# Mutating a nanobody against a bacterial CoA-binding domain-containing protein

The target was a bacterial CoA-binding domain-containing protein, or possibly one domain of it: MTLSKTGETALETVVVLGASPKPERYSYKAVKLLAEYGHRVLPVNPYHRDVAGISCVADVAQLKEKVDTVSLYVRPELLVKDLAQLVELAPRRVIFNPGTESDEMAEVFSAAGIATEEACTLVLLRTGQF

The binder was a nanobody (VHH) that started as: DVQLVESGGGLVQPGGSLRLSCAASGFISSIIAMSWFRQAPGKEREFIGAIRWSDGKAYYAVSEKGRFTISRDNSKNTLYLQMNSLRPEDTAVYYCAARVAELGRNGDYNVLYWGQGTLVTVSS

The two are predicted to dock like this:
């Protein structure tokens, strides 16, 4: 582990919402890369039991642990169904990956005390900015 | 710890109004947001809206079309929910929640505290 008061990157518990089992999808690559960097990865997708060798749950309501980051790979109109559960989950931040951006949802998360960021999770990981 | 106590629930006729209160106590200096939820019998908990504590700006779930207003009294550390034009489908237990930034390294400083809820019944 890598917890430090000097600004070193801390390992996180990360939800990947809309995780895909297809290796060519960015959400699959994000699950793999997050795990390779040592993060605890919680893939979420209602249609799949496993993503990149990690057990997947059907929805956010099934998560029973603290979550630091939610990385979004679902379109904004689909995100509305999960809003209450995401606010209840209380992550420190939500990352809107390309194609998932929504100013309206970002404002709701901000009002609920959840930081938001528009960024590619893979880029953040590879550049040391995650 | 933060303690939250909701009040103001009760029986109200359709078309009526009700104002709920949620008083926060304990380690309240670290509250960064407060929220209202509700849960009708046999249904999943539903997010109503949240207020950012730093500036008092409220945001609402898309399904709430202007009948409910969230506000606060910062001097009393109290969150309010004004409900107008009430309908039988608004019958639910209403919960207040507070997001608290706790002091610590990481992983634990975003904790959500819950009140015990207050019952609102809309019935003739």
């Amino acid at each position: 582990m890598t917890l430090s008061k000097t600004g070193e990157t801390a390992l996180e518990t990360v939800v990947v919402l809309g995780a895909s089992p297809k290796p060519e999808r960015y959400s699959y690559k994000a699950v793999k890369l997050l795990a390779e960097y040592g993060h605890r990865v919680l893939p979420v997708n209602p249609y799949h039991r496993d993503v990149a060798g990690i057990s997947c749950v059907a929805d956010v309501a099934q998560l029973k642990e603290k979550v630091d980051t939610v990385s979004l790979y679902v379109r904004p109109e689909l995100l509305v169904k999960d809003l209450a559960q995401l606010v209840e989950l209380a992550p420190r931040r939500v990352i809107f990956n390309p194609g998932t951006e929504s100013d309206e949802m970002a404002e709701v998360f901000s009002a609920a005390g959840i930081a938001t960021e528009e960024a590619c999770t893979l880029v953040l990981l590879r550049t040391g900015q995650f | 710890d933060v303690q939250l106590v909701e009040s103001g629930g009760g029986l109200v006729q359709p078309g009526g109004s009700l104002r709920l209160s949620c008083a926060a106590s304990g380690f309240i200096s670290s509250i960064i947001a407060m929220s209202w939820f509700r849960q009708a019998p046999g249904k999943e908990r539903e997010f109503i809206g949240a207020i950012r504590w730093s500036d008092g700006k409220a945001y609402y779930a898309v399904s709430e079309k202007g009948r409910f207003t969230i506000s606060r009294d910062n001097s009393k550390n109290t969150l309010y929910l004004q409900m107008n034009s009430l309908r039988p489908e608004d019958t639910a237990v209403y919960y207040c929640a507070a997001r608290v930034a706790e002091l610590g390294r990481n992983g634990d400083y975003n904790v959500l505290y819950w009140g015990q809820g207050t019952l609102v019944t809309v019935s003739s």

The site of interest spanned two helical stretches of the target, V80 to E88 and E104 to A112, together with loop residues K66, A90 to R92, G113 and I114. It mixed aliphatic side chains, many of them small, with charged ones.

Residues are numbered sequentially along each chain, without an antibody numbering scheme, and CDR1 to CDR3 are the nanobody's variable loops. Every structure and outcome here reflects a computed view of the interface, not a laboratory measurement. Each mutant was made from and compared with the reference, meaning the best design up to that point.

## R99W

Replacing arginine with tryptophan at the base of the binder's CDR3 was predicted to be harmful. R99W traded a flexible, charged side chain for a bulky ring. Neither the starting design nor the mutant could be placed reliably on the target, so contacts could not explain the result.

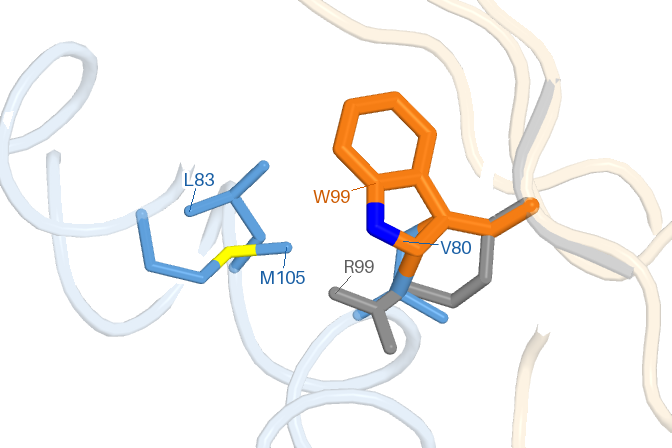
R99W near target V80, L83 and M105, with the old binder laid onto the new pose; the old side chain is gray, the new one orange and the target's residues blue. Here and below, any dashes link polar atoms that lie close in one sampled model; the text goes by what most predictions agree on, which may be fewer bonds.

## A50K+R52S

Predicted affinity fell with A50K+R52S. The pair moved a positive charge two positions along CDR2, adding bulk at 50 and removing it at 52. The binder's placement remained uncertain, and the effects of the two mutations could not be separated.

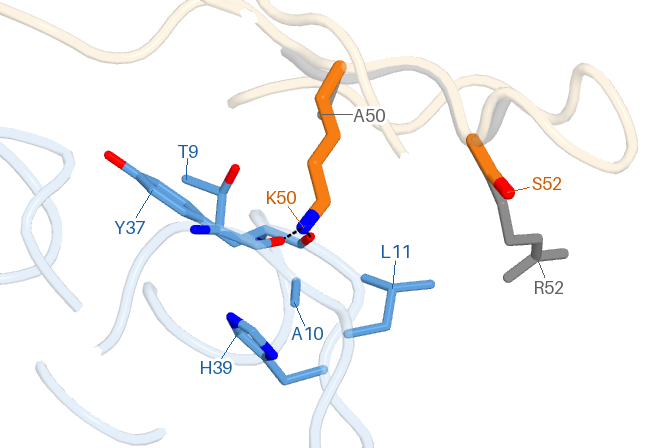
A50K+R52S near target T9, A10, L11, Y37 and H39, with the old binder overlaid on the new pose.

## R105P+N110Y

The CDR3 mutant R105P+N110Y was inferior by the score. Proline restricts the backbone, and tyrosine is much larger than asparagine, but without a trustworthy complex there was no telling which change mattered.

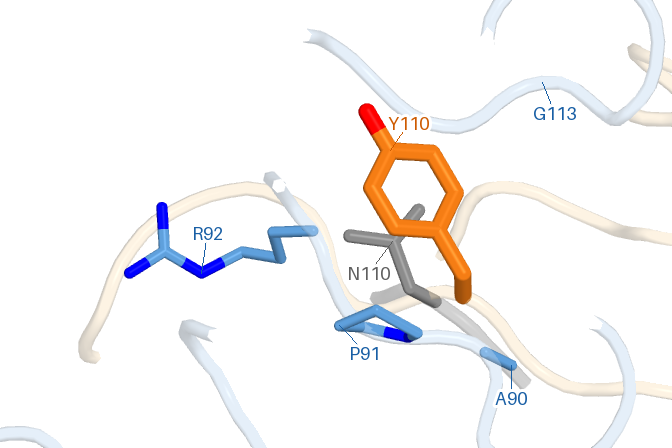
N110Y beside target A90, P91, R92 and G113.

## I32L+S35T+R99W

Combining two conservative CDR1 mutations with the CDR3 tryptophan, as I32L+S35T+R99W, was expected to hurt. The additions did not rescue R99W, and the binder still had no well-defined position on the target.

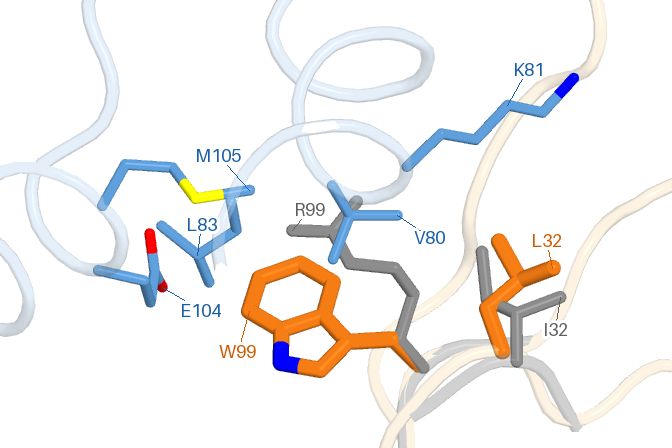
R99W and I32L near target V80, K81, L83, E104 and M105, with the old binder superposed on the new pose.

## I51L+R99Y+G107D

Predicted affinity was lower for I51L+R99Y+G107D. Alongside a mild change in CDR2, it removed a positive charge from CDR3 and put a negative one in place of a flexible glycine. No dependable contacts were available to interpret.

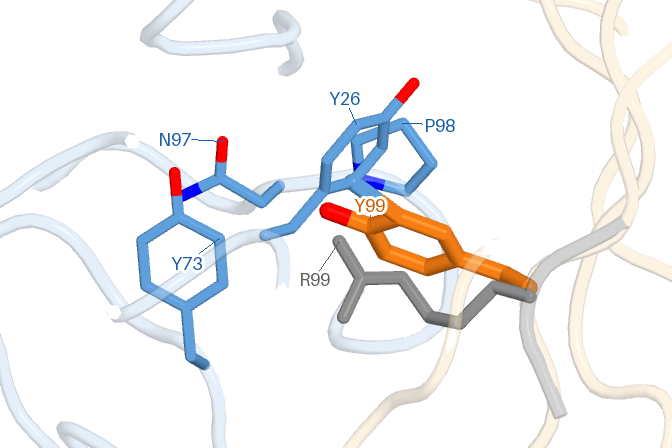
R99Y near target Y26, Y73, N97 and P98, with the old binder laid onto the new pose.

## A50D

The CDR2 mutation A50D was predicted to be harmful. Both charges had now appeared at position 50 in inferior mutants. That may reflect a preference for a small, neutral residue, although the binding geometry was still unresolved.

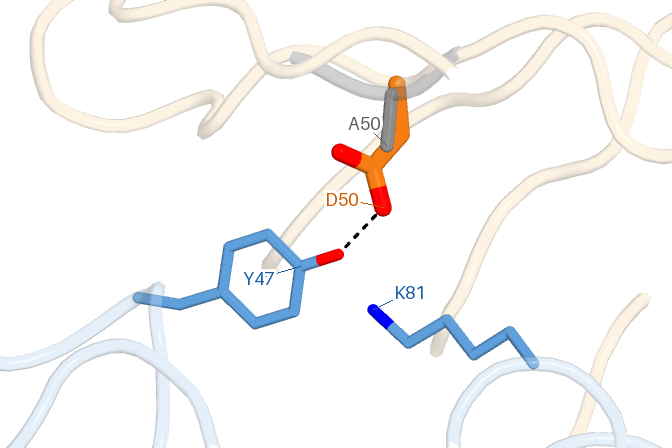
A50D near target Y47 and K81, with the old binder overlaid on the new pose.

## S30E+R99L+N110Y

With S30E+R99L+N110Y, predicted affinity fell. CDR1 gained an acid and CDR3 became more hydrophobic, yet no convincing arrangement of the two proteins emerged. The starting design remained the reference.

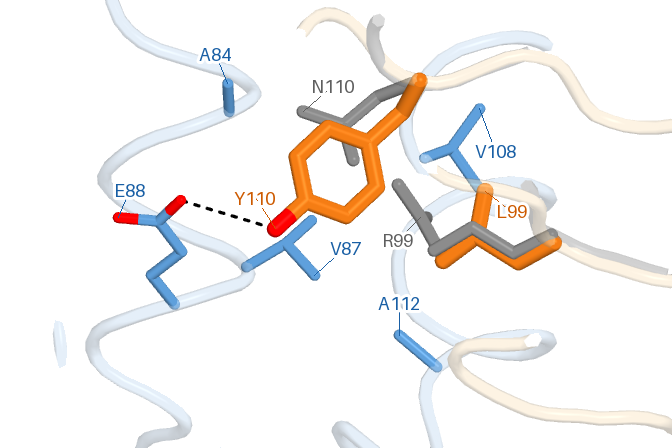
R99L and N110Y near target A84, V87, E88, V108 and A112, with the old binder superposed on the new pose.

## N106S

Predicted affinity rose sharply with N106S in CDR3, and this mutant became the reference. The old asparagine's contacts were unknown, and the new serine made no consistent contact with the target. The smaller side chain may have favored a more suitable loop shape, but the contacts themselves did not explain the gain.

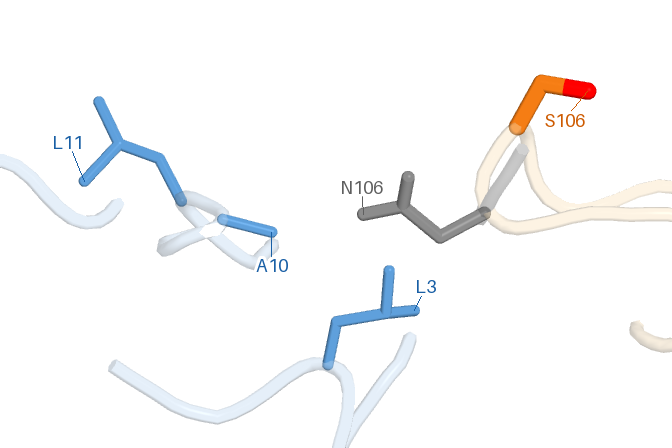
N106S with target L3, A10 and L11.

## N110F

N110F, in CDR3, was predicted to be very harmful. The asparagine had only grazed target K66, A90 and R92, and with phenylalanine in its place the binder could no longer be positioned reliably. Perhaps this version of the loop could not accommodate a large ring.

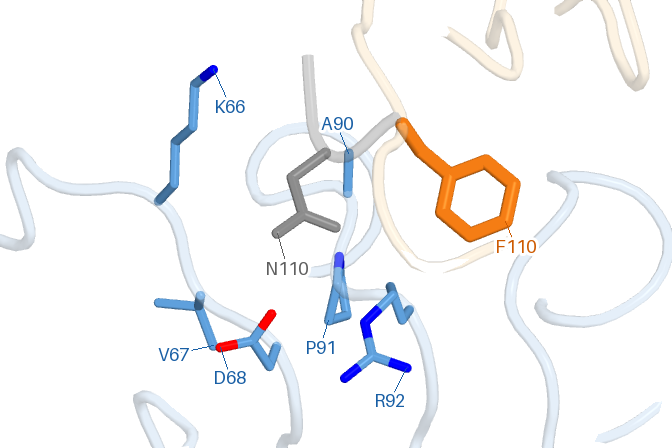
N110F near target K66, D68, A90 and R92, with the mutant laid onto the earlier design's pose.

## G56N+R105P

G56N+R105P, spanning CDR2 and CDR3, was far inferior by the score. Position 56 had no lasting contact before or after. Binder R105 had formed a salt bridge with target E12 while lying near the like-charged target R92, and proline engaged neither. Binder R99 gained a contact with target I114, which evidently did not compensate. The lost salt bridge or altered backbone preferences in either loop could have contributed.

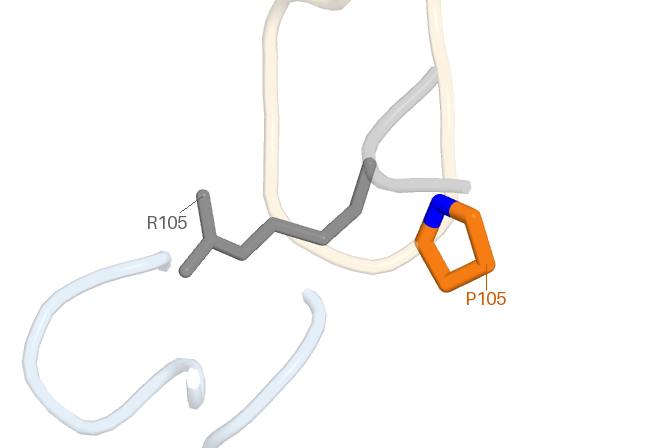
R105P, with the old binder laid onto the new pose and no target residue near enough to draw.

## Y59H+E102G

Y59H+E102G was predicted to be helpful, and both mutations joined N106S in the reference. In CDR2, histidine lay against target E107, V108 and A111, just as tyrosine had. Its smaller, polar ring may suit a patch where an acid borders aliphatic residues. In CDR3, neither glutamate nor glycine at 102 held a target contact, so any effect there probably came through charge or flexibility. Neither mutation could be credited alone.

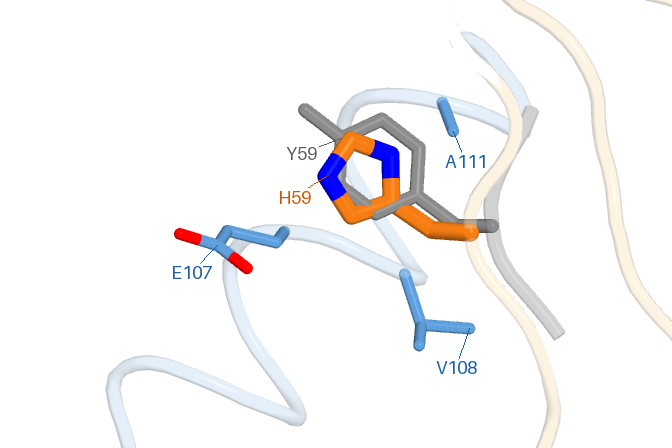
Y59H beside target E107, V108 and A111.

## R105P

On its own, R105P made predicted affinity fall steeply. In this reference, binder R105 no longer had a regular partner on the target, and proline found none either. A lost salt bridge therefore could not be the general explanation. Distortion of CDR3 by proline was a more plausible reading, consistent with all three mutants that carried it.

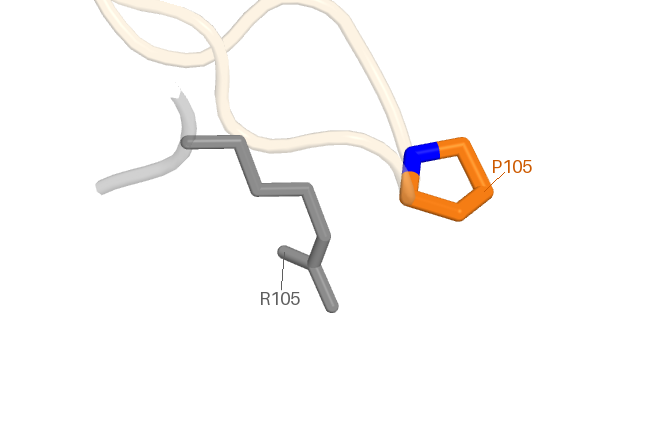
R105P, with the old binder overlaid on the new pose and no target residue within drawing range.

## H59Y+N110Y

Restoring the CDR2 tyrosine while adding another in CDR3, as H59Y+N110Y, was expected to hurt greatly. Position 59 kept its contacts with target E107, V108 and A111, while position 110 switched from target K66 to R92. That modest rearrangement did not clearly account for so large a loss, and either mutation could have been responsible.

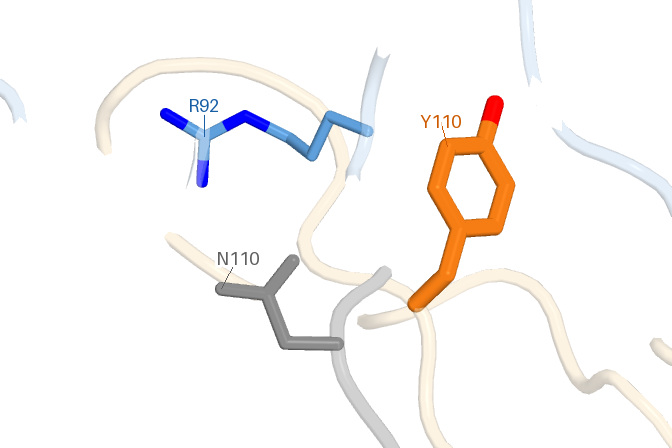
N110Y beside target R92, with the old binder superposed on the new pose.

## N110F in the reference carrying H59 and G102

Predicted affinity was much lower when N110F was made alone in the updated reference. Both asparagine and phenylalanine rested against target K66. The ring thus gave up a polar amide without finding a new partner, which may have been a poor trade in this setting.

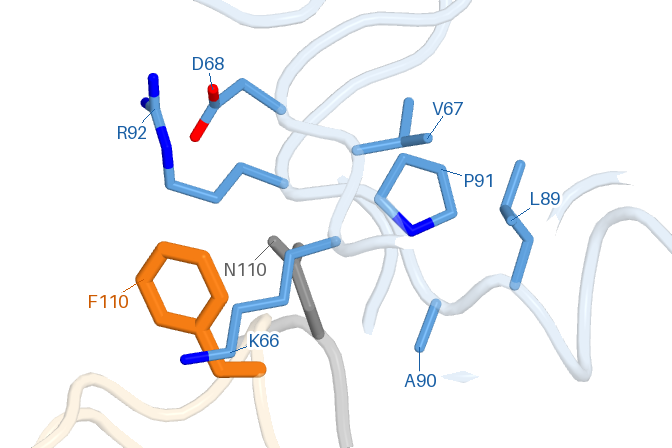
N110F among target K66, V67, D68 and L89 to R92.

## R99Y

R99Y was predicted to be strongly harmful. The CDR3 arginine had pressed against target A90 and G113 and donated a hydrogen bond to the backbone of target P91. With tyrosine, the complex became uncertain. Arginine's reach and hydrogen-bond donors probably suit these target loops, an inference that agreed with every earlier replacement at 99.

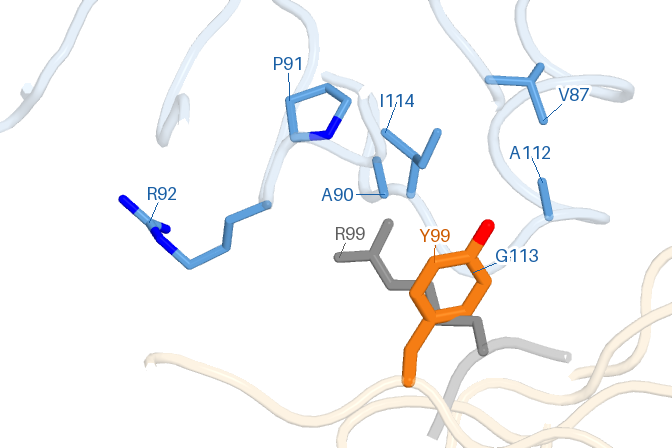
R99Y near target V87, A90, P91, G113 and I114.

## I32T+A101Q+N110F

Predicted affinity rose with I32T+A101Q+N110F, which became the reference. In CDR1, threonine gave up the contact that I32 had made with target G113. In CDR3, position 101 had no persistent contact in either form, while position 110 moved from target K66 to R92.

The interface also shifted elsewhere. Binder R52 gained packing and a backbone-to-backbone hydrogen bond with target A111, and binder V62 met target V80. Meanwhile, binder R45 lost its salt bridge to target E88, and binder R99 and Y109 lost contact with target A90 and R92, respectively.

N110F alone had twice been predicted to be very harmful, so its companions may have allowed the binder to settle differently, or simply outweighed its cost. An aromatic ring can lie favorably against arginine, but Y110 had also reached target R92 in a far inferior mutant. The gain could be assigned only to the combination.

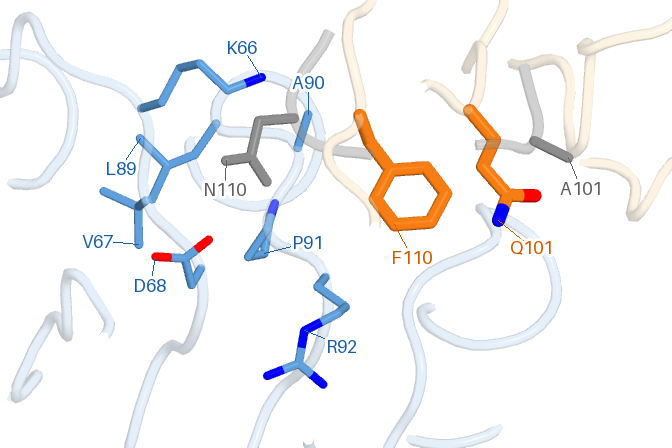
N110F and A101Q with target K66, V67, D68 and L89 to R92.

## The resulting design

The best design carried I32T+Y59H+A101Q+E102G+N106S+N110F. Its predicted affinity was far higher than that of the start, and its interface was modelled with confidence.

Its sequence was: DVQLVESGGGLVQPGGSLRLSCAASGFISSITAMSWFRQAPGKEREFIGAIRWSDGKAHYAVSEKGRFTISRDNSKNTLYLQMNSLRPEDTAVYYCAARVQGLGRSGDYFVLYWGQGTLVTVSS

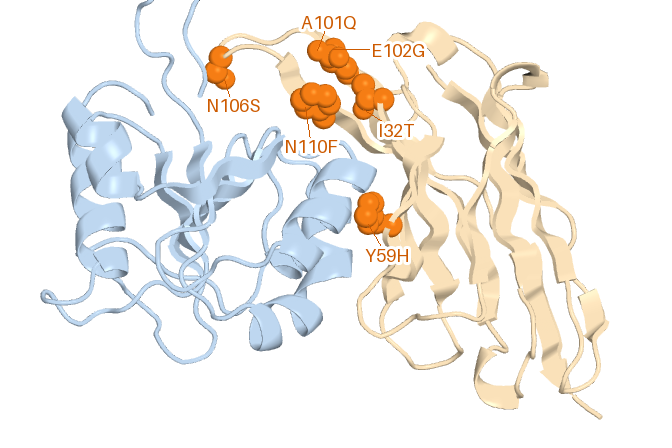
The whole final complex, with the target pale blue, the binder pale orange and the side chains that differ from the start as orange spheres.

## What this target wants from a binder

The predictions favored hydrophobic cover for the target's helices, much of it from the nanobody framework. Binder F37 and F47 shared target A84 and V87, with F47 also reaching L83 and V108. Binder V62 met target V80 and E104, while binder F37, L112 and W114 lay against target E88. These positions were never mutated, so the case for them rested on contacts alone.

Around target A111 and A112, the favored design used small side chains and hydrogen bonds. Binder A33 and A50 supplied close packing, and binder R52 bonded to target S110 and the backbone of A111. The compact ring of binder H59 covered target V108 and A111 while hydrogen-bonding to E107.

At the target's loops, the clearest predicted preference was for arginine at binder position 99, which bonded to the backbones of target P91 and G113. Binder Y109 and F110 added aromatic contacts with target K66 and R92, respectively. Serine at binder position 106 was strongly favored over asparagine despite lacking a direct partner.

The predictions argued against replacing binder R99 with an aromatic residue and against proline at 105. With less structural support, they also disfavored a charge at 50. A ring at 110 depended on context and appeared in a superior design only as phenylalanine accompanied by T32 and Q101, so those three are best kept together.